The target is the TnpV protein from Hungatella.

Target sequence: MSKEALMPLEYTQGEDGMLYPNLSISREKQYDQIPAGKYGKIWKEFMMDHHPERVTDLIMRGEINRMITKVDEEAEERKEQLIQKLLENQPMPVKGDMMNRAAHMNLLMMTAEEVIIREVVCQMR

Starting binder: PPPADMTDEEFEAYMAEMGPRFAEFLRQLRAAGNLEGFETKRLLRYFSEEDRRGFRRMRRYVEANQ

The two are predicted to dock like this:
Amino acid sequence: MSKEALMPLEYTQGEDGMLYPNLSISREKQYDQIPAGKYGKIWKEFMMDHHPERVTDLIMRGEINRMITKVDEEAEERKEQLIQKLLENQPMPVKGDMMNRAAHMNLLMMTAEEVIIREVVCQMR
Amino acid sequence: PPPADMTDEEFEAYMAEMGPRFAEFLRQLRAAGNLEGFETKRLLRYFSEEDRRGFRRMRRYVEANQ
């Protein structure tokens, strides 16, 4: 049961300055205050259904919130990238009614979300 | 003119035709879980300010008539 030894410093040596340091420690604690987003909640449900022992392990290590946040961030980033790619293939209608542009974007966002849930969110971590 | 810039009379006429279609669009967004904060999140990021105002105006209209 070792808690964190990376404190400070880690550092050390100077093999040429690799070091940089302590970011990993602060990442672990900062995630405890970030509320779970939509995709992180879906991921947690997926993991509880398919890999409950892994979920227990992450909770016992204090890492579950970090993983939830990581899923949220990755899913949103990949969704944005996919929407941009879909827009390249199916450009926004430039003229005409705002409703046509809204419908176009809704379709692309629904398409992207379906892909992201399957390919990014409902995955073992 | 775009919905954000229509007079009230023009807007009423427009929504007489487009309101049911927009109401259905809102139902689809809500069913997908994308209407919560959605007008200020992903969908609206790709809109001009004029389109965002138009979206909000149309949403207020549809919701006021329920």

All structures and changes in binding described here were predicted by computation, and none was measured.

The first mutant was Leu43Ser + Asp51Gly. In the starting binder, Leu43 on helix 2 lay against the target's Met105 and Met109, while Asp51 on helix 3 touched target Met98 and formed a salt bridge with target Arg101. The modelled interaction became far weaker. The binder could no longer be placed reliably on the target. Losing a hydrophobic contact, losing a charge pair or loosening a helix with glycine could each have contributed.

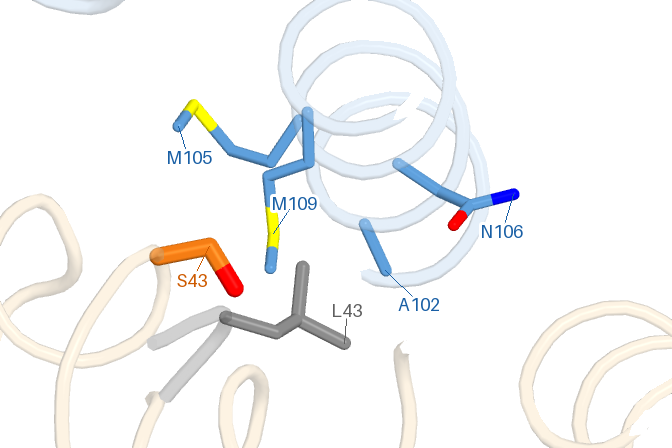
Leu43Ser beside target Ala102, Met105, Asn106 and Met109, with the old side chain gray, the new one orange and target residues blue. The close-ups each come from a single predicted structure, whose polar contacts are dashed; some don't hold up in repeat predictions, and the text doesn't count them.

Arg45Lys + Asp51Ala, also made from the starting binder, changed an arginine that grazed target Glu80 and the aspartate paired with target Arg101. This mutant was predicted to bind worse. It sat differently on the target, and neither new residue held a contact. Since lysine preserved the charge at 45, the lost salt bridge seemed the likelier cause.

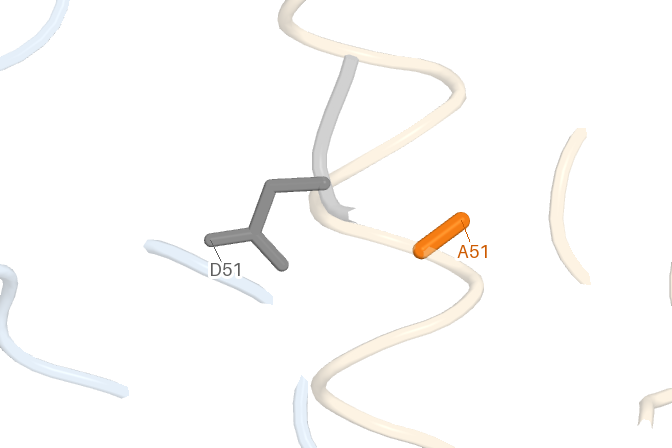
Asp51Ala, with the old binder superimposed on the new placement and no target residue near enough to draw.

Arg42Lys altered a helix 2 residue that bridged to the target's Glu76 and Glu80, lay near its like-charged Lys79 and rested on its Met109. Predicted binding was about the same. Lysine kept only the Glu76 bridge, suggesting that arginine's other contacts brought little net benefit.

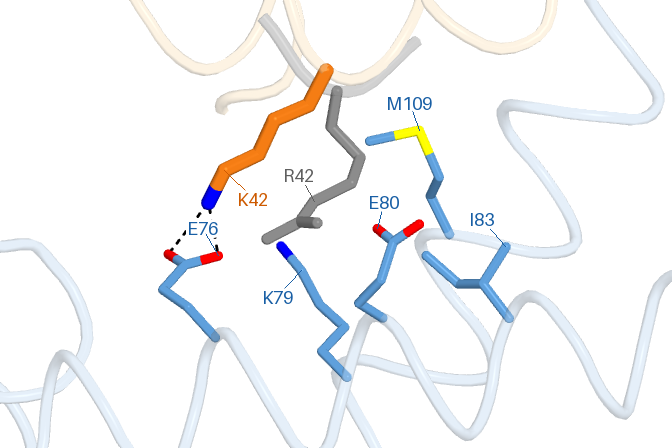
Arg42Lys with target Glu76, Lys79, Glu80, Ile83 and Met109.

On helix 1, Arg21Trp replaced a side chain that leaned on target Met99. The modelled interaction was essentially unchanged, so the starting binder remained the baseline. Tryptophan found no lasting partner, but binder Met18 now reached Met99, one of several shifts that may have compensated.

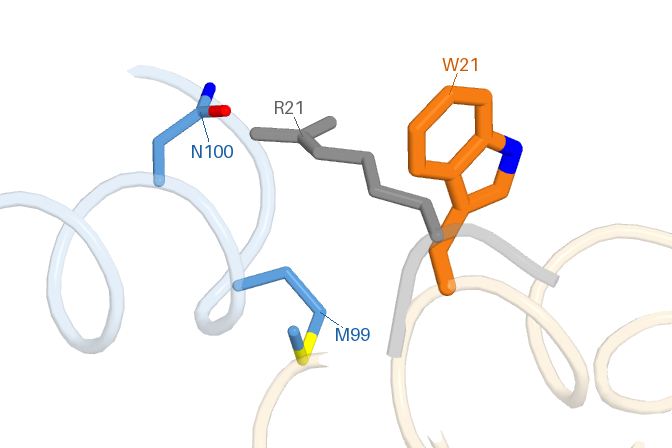
Arg21Trp with target Met99 and Asn100.

Gly37Glu added a side chain at a helix 2 position that had no regular contact with the target. The modelled interaction grew stronger, and this mutant became the baseline. Glu37 made no lasting contact either, but binder Met18 met target Met99, binder Gln28 hydrogen-bonded to target Asn106, and the backbone of binder Ala32 bonded to target Lys38, while some packing was lost elsewhere. Glutamate favors a helix much more than glycine does, so it may have acted indirectly by steadying helix 2.

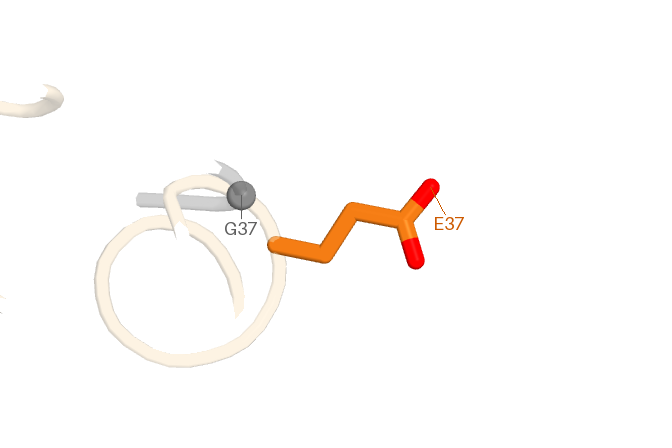
Gly37Glu, with no target residue near enough to draw.

Pro2Ser changed a loop residue near the binder's N terminus that did not engage the target. It made no appreciable difference to predicted binding, and the serine likewise stayed out of the interface.

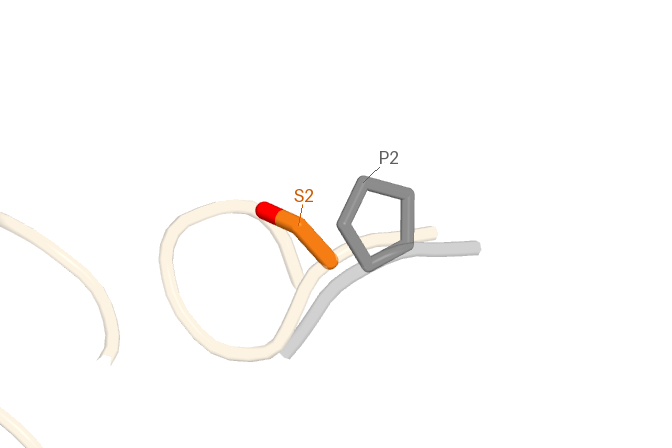
Pro2Ser, with no target residue within drawing range.

Met18Gln + Arg42Tyr replaced the helix 1 methionine touching target Met99 and the arginine lying among target Glu76, Lys79, Glu80, Ile83 and Met109. The mutant was predicted to bind far better, and both substitutions were carried forward. Gln18 still touched Met99. Tyr42 hydrogen-bonded to Glu80 and lay against the target's Ile83, Met105 and Met109. An aromatic ring plausibly suited that hydrophobic patch and avoided repulsion from Lys79, but the gain could not be assigned to either substitution alone.

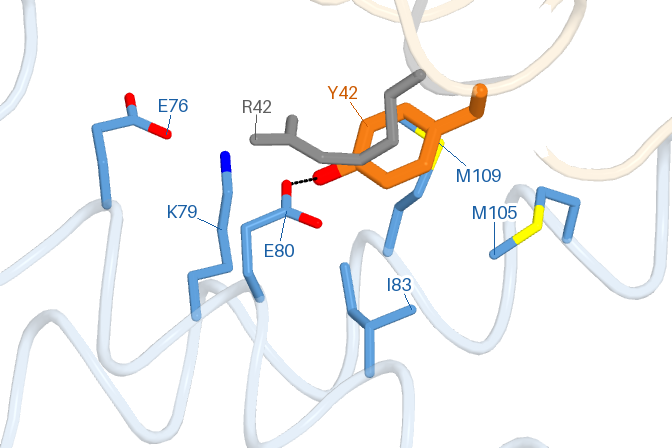
Arg42Tyr with target Glu76, Lys79, Glu80, Ile83, Met105 and Met109.

Phe25Leu trimmed a helix 1 side chain that sat against target Ala102 and Asn106. Predicted binding improved, and Leu25 joined the baseline. Leucine kept both partners, while binder Pro3, Tyr14 and Gln28 gained contacts with target Met98, Asp97 and Asn106, respectively. The smaller residue may have let helix 1 settle more comfortably onto the target.

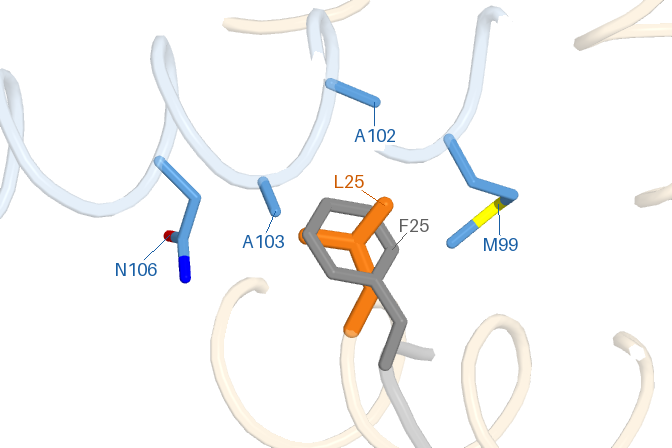
Phe25Leu with target Met99, Ala102, Ala103 and Asn106.

Tyr46Leu removed a helix 2 ring that rested on target Leu87 and Met105. The modelled interaction held roughly level, and the baseline kept its tyrosine. Leucine only brushed those residues and target Met92, so close packing here appeared dispensable.

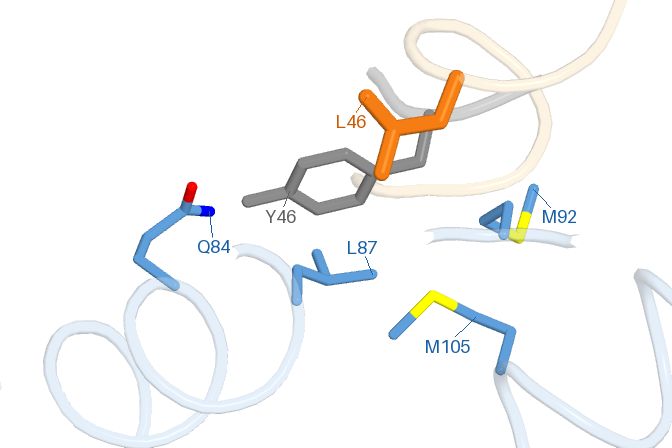
Tyr46Leu with target Gln84, Leu87, Met92 and Met105.

Tyr42Arg restored the original residue in place of the ring covering target Ile83, Met105 and Met109. The mutant was predicted to bind about as well as the baseline, which retained Tyr42. Arginine covered the same patch and formed a salt bridge with target Glu80, despite the nearby target Lys79. Tyrosine was therefore not essential in this background, a caution against crediting it with the whole earlier gain.

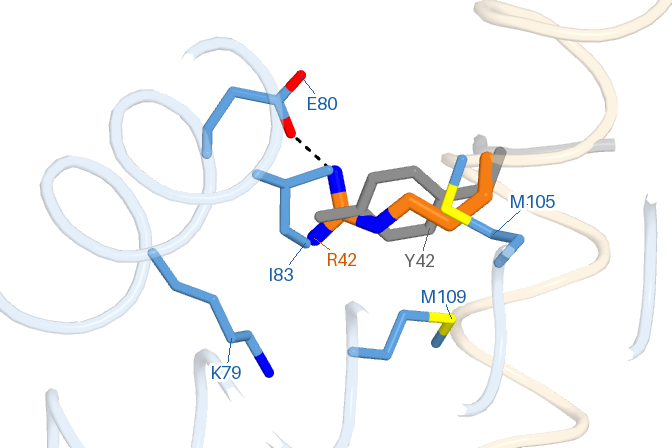
Tyr42Arg with target Lys79, Glu80, Ile83, Met105 and Met109.

Arg45Tyr + Asp51Ile exchanged two charged residues, which in the baseline formed salt bridges with target Glu80 and Arg101, respectively. The modelled interaction weakened sharply. The binder shifted to a different placement, where neither new side chain had a stable partner. One or both bridges had probably helped hold it in register.

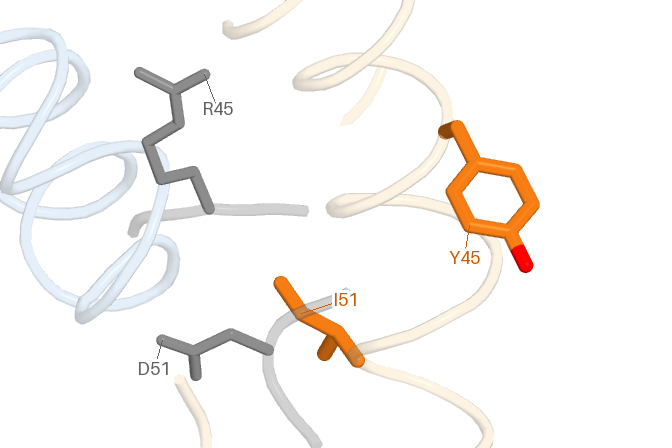
Arg45Tyr + Asp51Ile, with the old binder superimposed on the new placement and no target residue near enough to draw.

Leu25Phe + Asp51Glu enlarged both the leucine against target Ala102 and Asn106 and the acid paired with target Arg101. Predicted binding was far worse. Yet Glu51 kept the bridge and touched target Met98, and Phe25 added target Ala103 to its partners. Elsewhere, binder Pro3 and Tyr14 lost their hold on target Met98 and Asp97. Undoing the favorable Leu25 probably explained part of the drop, and the longer acid may have added to it by altering the spacing across the interface.

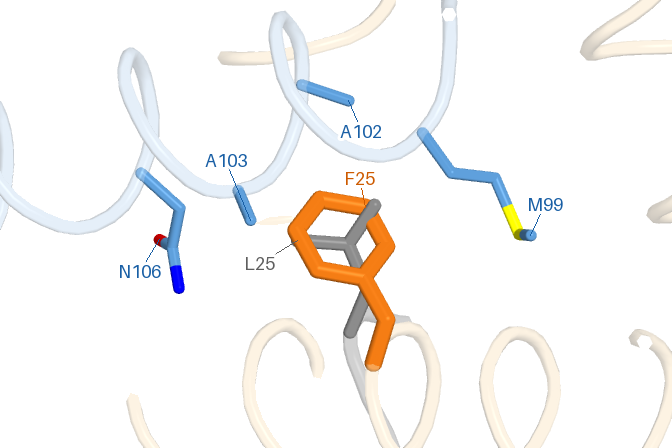
Leu25Phe with target Met99, Ala102, Ala103 and Asn106.

Tyr42Leu + Arg45Ala took away the ring on target Ile83, Met105 and Met109 along with the bridge to target Glu80. Little changed in the modelled strength of the interaction. Leu42 touched only Met109, and Ala45 had no regular partner. The Arg45 bridge thus seemed expendable, which pointed toward Asp51 in the mutants that had changed both positions.

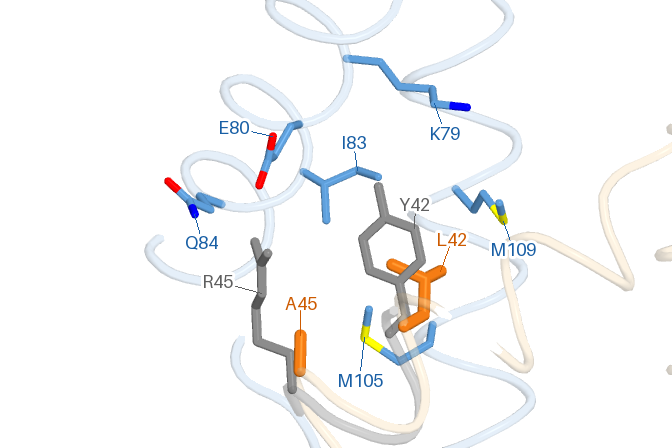
Tyr42Leu + Arg45Ala with target Lys79, Glu80, Ile83, Gln84, Met105 and Met109.

Phe22Ile + Phe55Ile replaced rings on helices 1 and 3 that contacted target Met99 and Met98, respectively. The mutant was predicted to bind much like the baseline. Each isoleucine kept the corresponding contact, suggesting that these flexible methionines could accommodate different hydrophobic shapes.

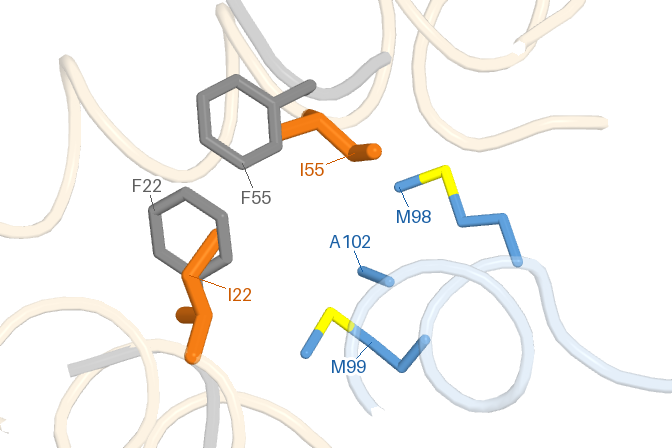
Phe22Ile + Phe55Ile with target Met98, Met99 and Ala102.

Phe38Leu + Tyr42Arg changed two helix 2 rings that shared target Met105 and Met109, with the first also touching target Ala102 and the second target Ile83. There was no clear change in predicted binding. Leu38 dropped out of the interface, while Arg42 bridged to target Glu76 and Glu80 and binder Arg21 paired with target Asp97. These charge pairs may have offset the lost packing.

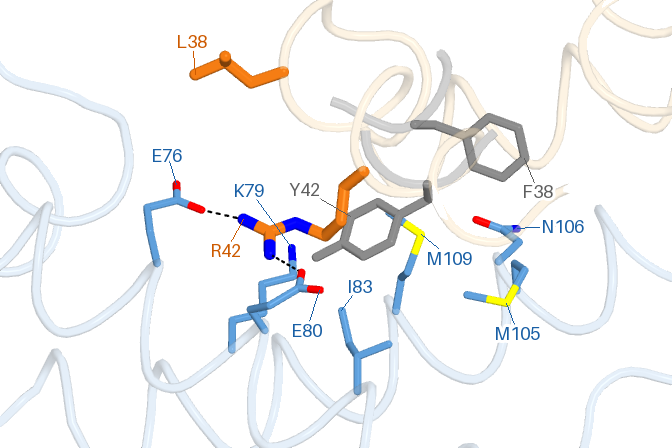
Phe38Leu + Tyr42Arg with target Glu76, Lys79, Glu80, Ile83, Met105, Asn106 and Met109.

Phe22Tyr added a hydroxyl to the helix 1 ring lying on target Met99. The modelled interaction stayed about as strong. Tyrosine kept that contact, and its hydroxyl found no hydrogen-bond partner on the target.

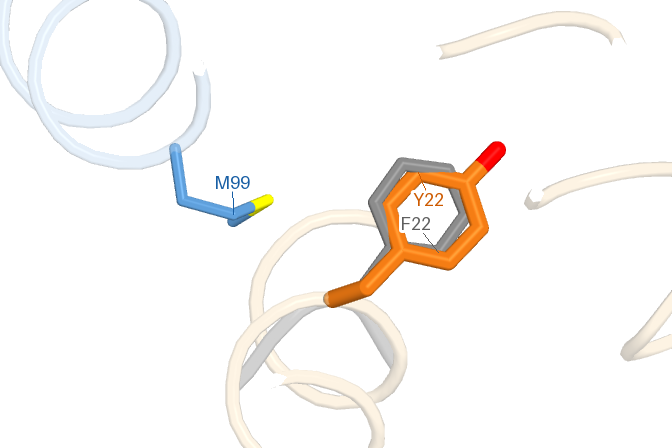
Phe22Tyr with target Met99.

Gln18Glu + Gly54Leu changed a glutamine touching target Met99 and a helix 3 glycine that scarcely reached target Met98. Predicted binding remained near the baseline. Leu54 made fuller contact with Met98, while Glu18 stayed on Met99 but put a negative charge near target Asp97. The two effects may have cancelled, or both may have been small.

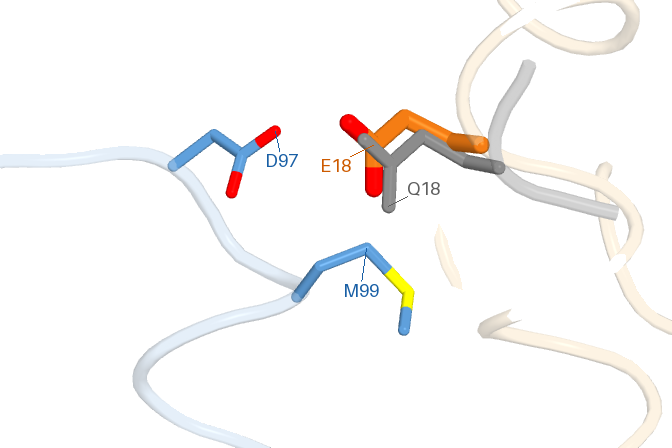
Gln18Glu with target Asp97 and Met99.

Phe55Ala cut the helix 3 side chain lying against target Met98 back to a methyl group. The mutant was predicted to bind about equally well. Alanine only skimmed Met98, so the ring had apparently contributed little, perhaps because other binder residues also covered that methionine.

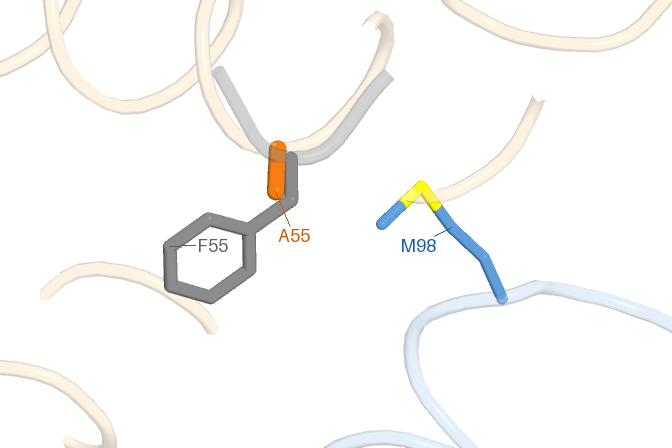
Phe55Ala with target Met98.

The best design overall was the baseline carrying Met18Gln + Phe25Leu + Gly37Glu + Arg42Tyr. It was predicted to bind far better than the starting binder, and its interface was modelled with confidence.

Final binder: PPPADMTDEEFEAYMAEQGPRFAELLRQLRAAGNLEEFETKYLLRYFSEEDRRGFRRMRRYVEANQ

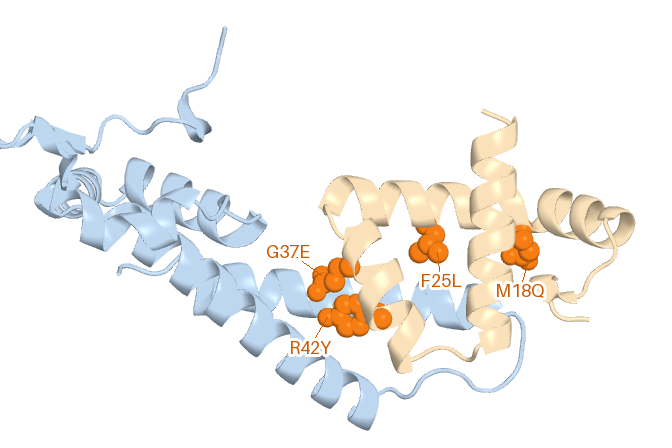
The whole final complex, with the target pale blue, the binder pale orange and the side chains that differ from the start as orange spheres.

Taken together, the predictions favored a binder that covered the target's methionine-rich surface, around Met98, Met99, Ala102, Met105 and Met109, and made polar contacts at its edges. On the binder, the clearest preferences were leucine over phenylalanine at 25, facing target Ala102 and Asn106, and glutamate over glycine at 37, possibly for helix stability. Gln18 and Tyr42 were favored as a pair, although position 42 later accepted arginine, or leucine alongside Ala45, each still reaching target Met109. Binder position 22 tolerated several side chains able to lie on target Met99, and positions 45, 46 and 55 were forgiving of smaller residues. Binder Phe47 and Tyr14 also contacted the target but were never varied.

The predictions also favored keeping the binder's short, acidic Asp51 opposite target Arg101. Every mutant that changed it was predicted to bind worse, even with glutamate, although each carried a second substitution. The changes to avoid were therefore replacing Asp51, returning to a bulky ring at 25 or glycine at 37 and, less certainly, making Leu43 small and polar.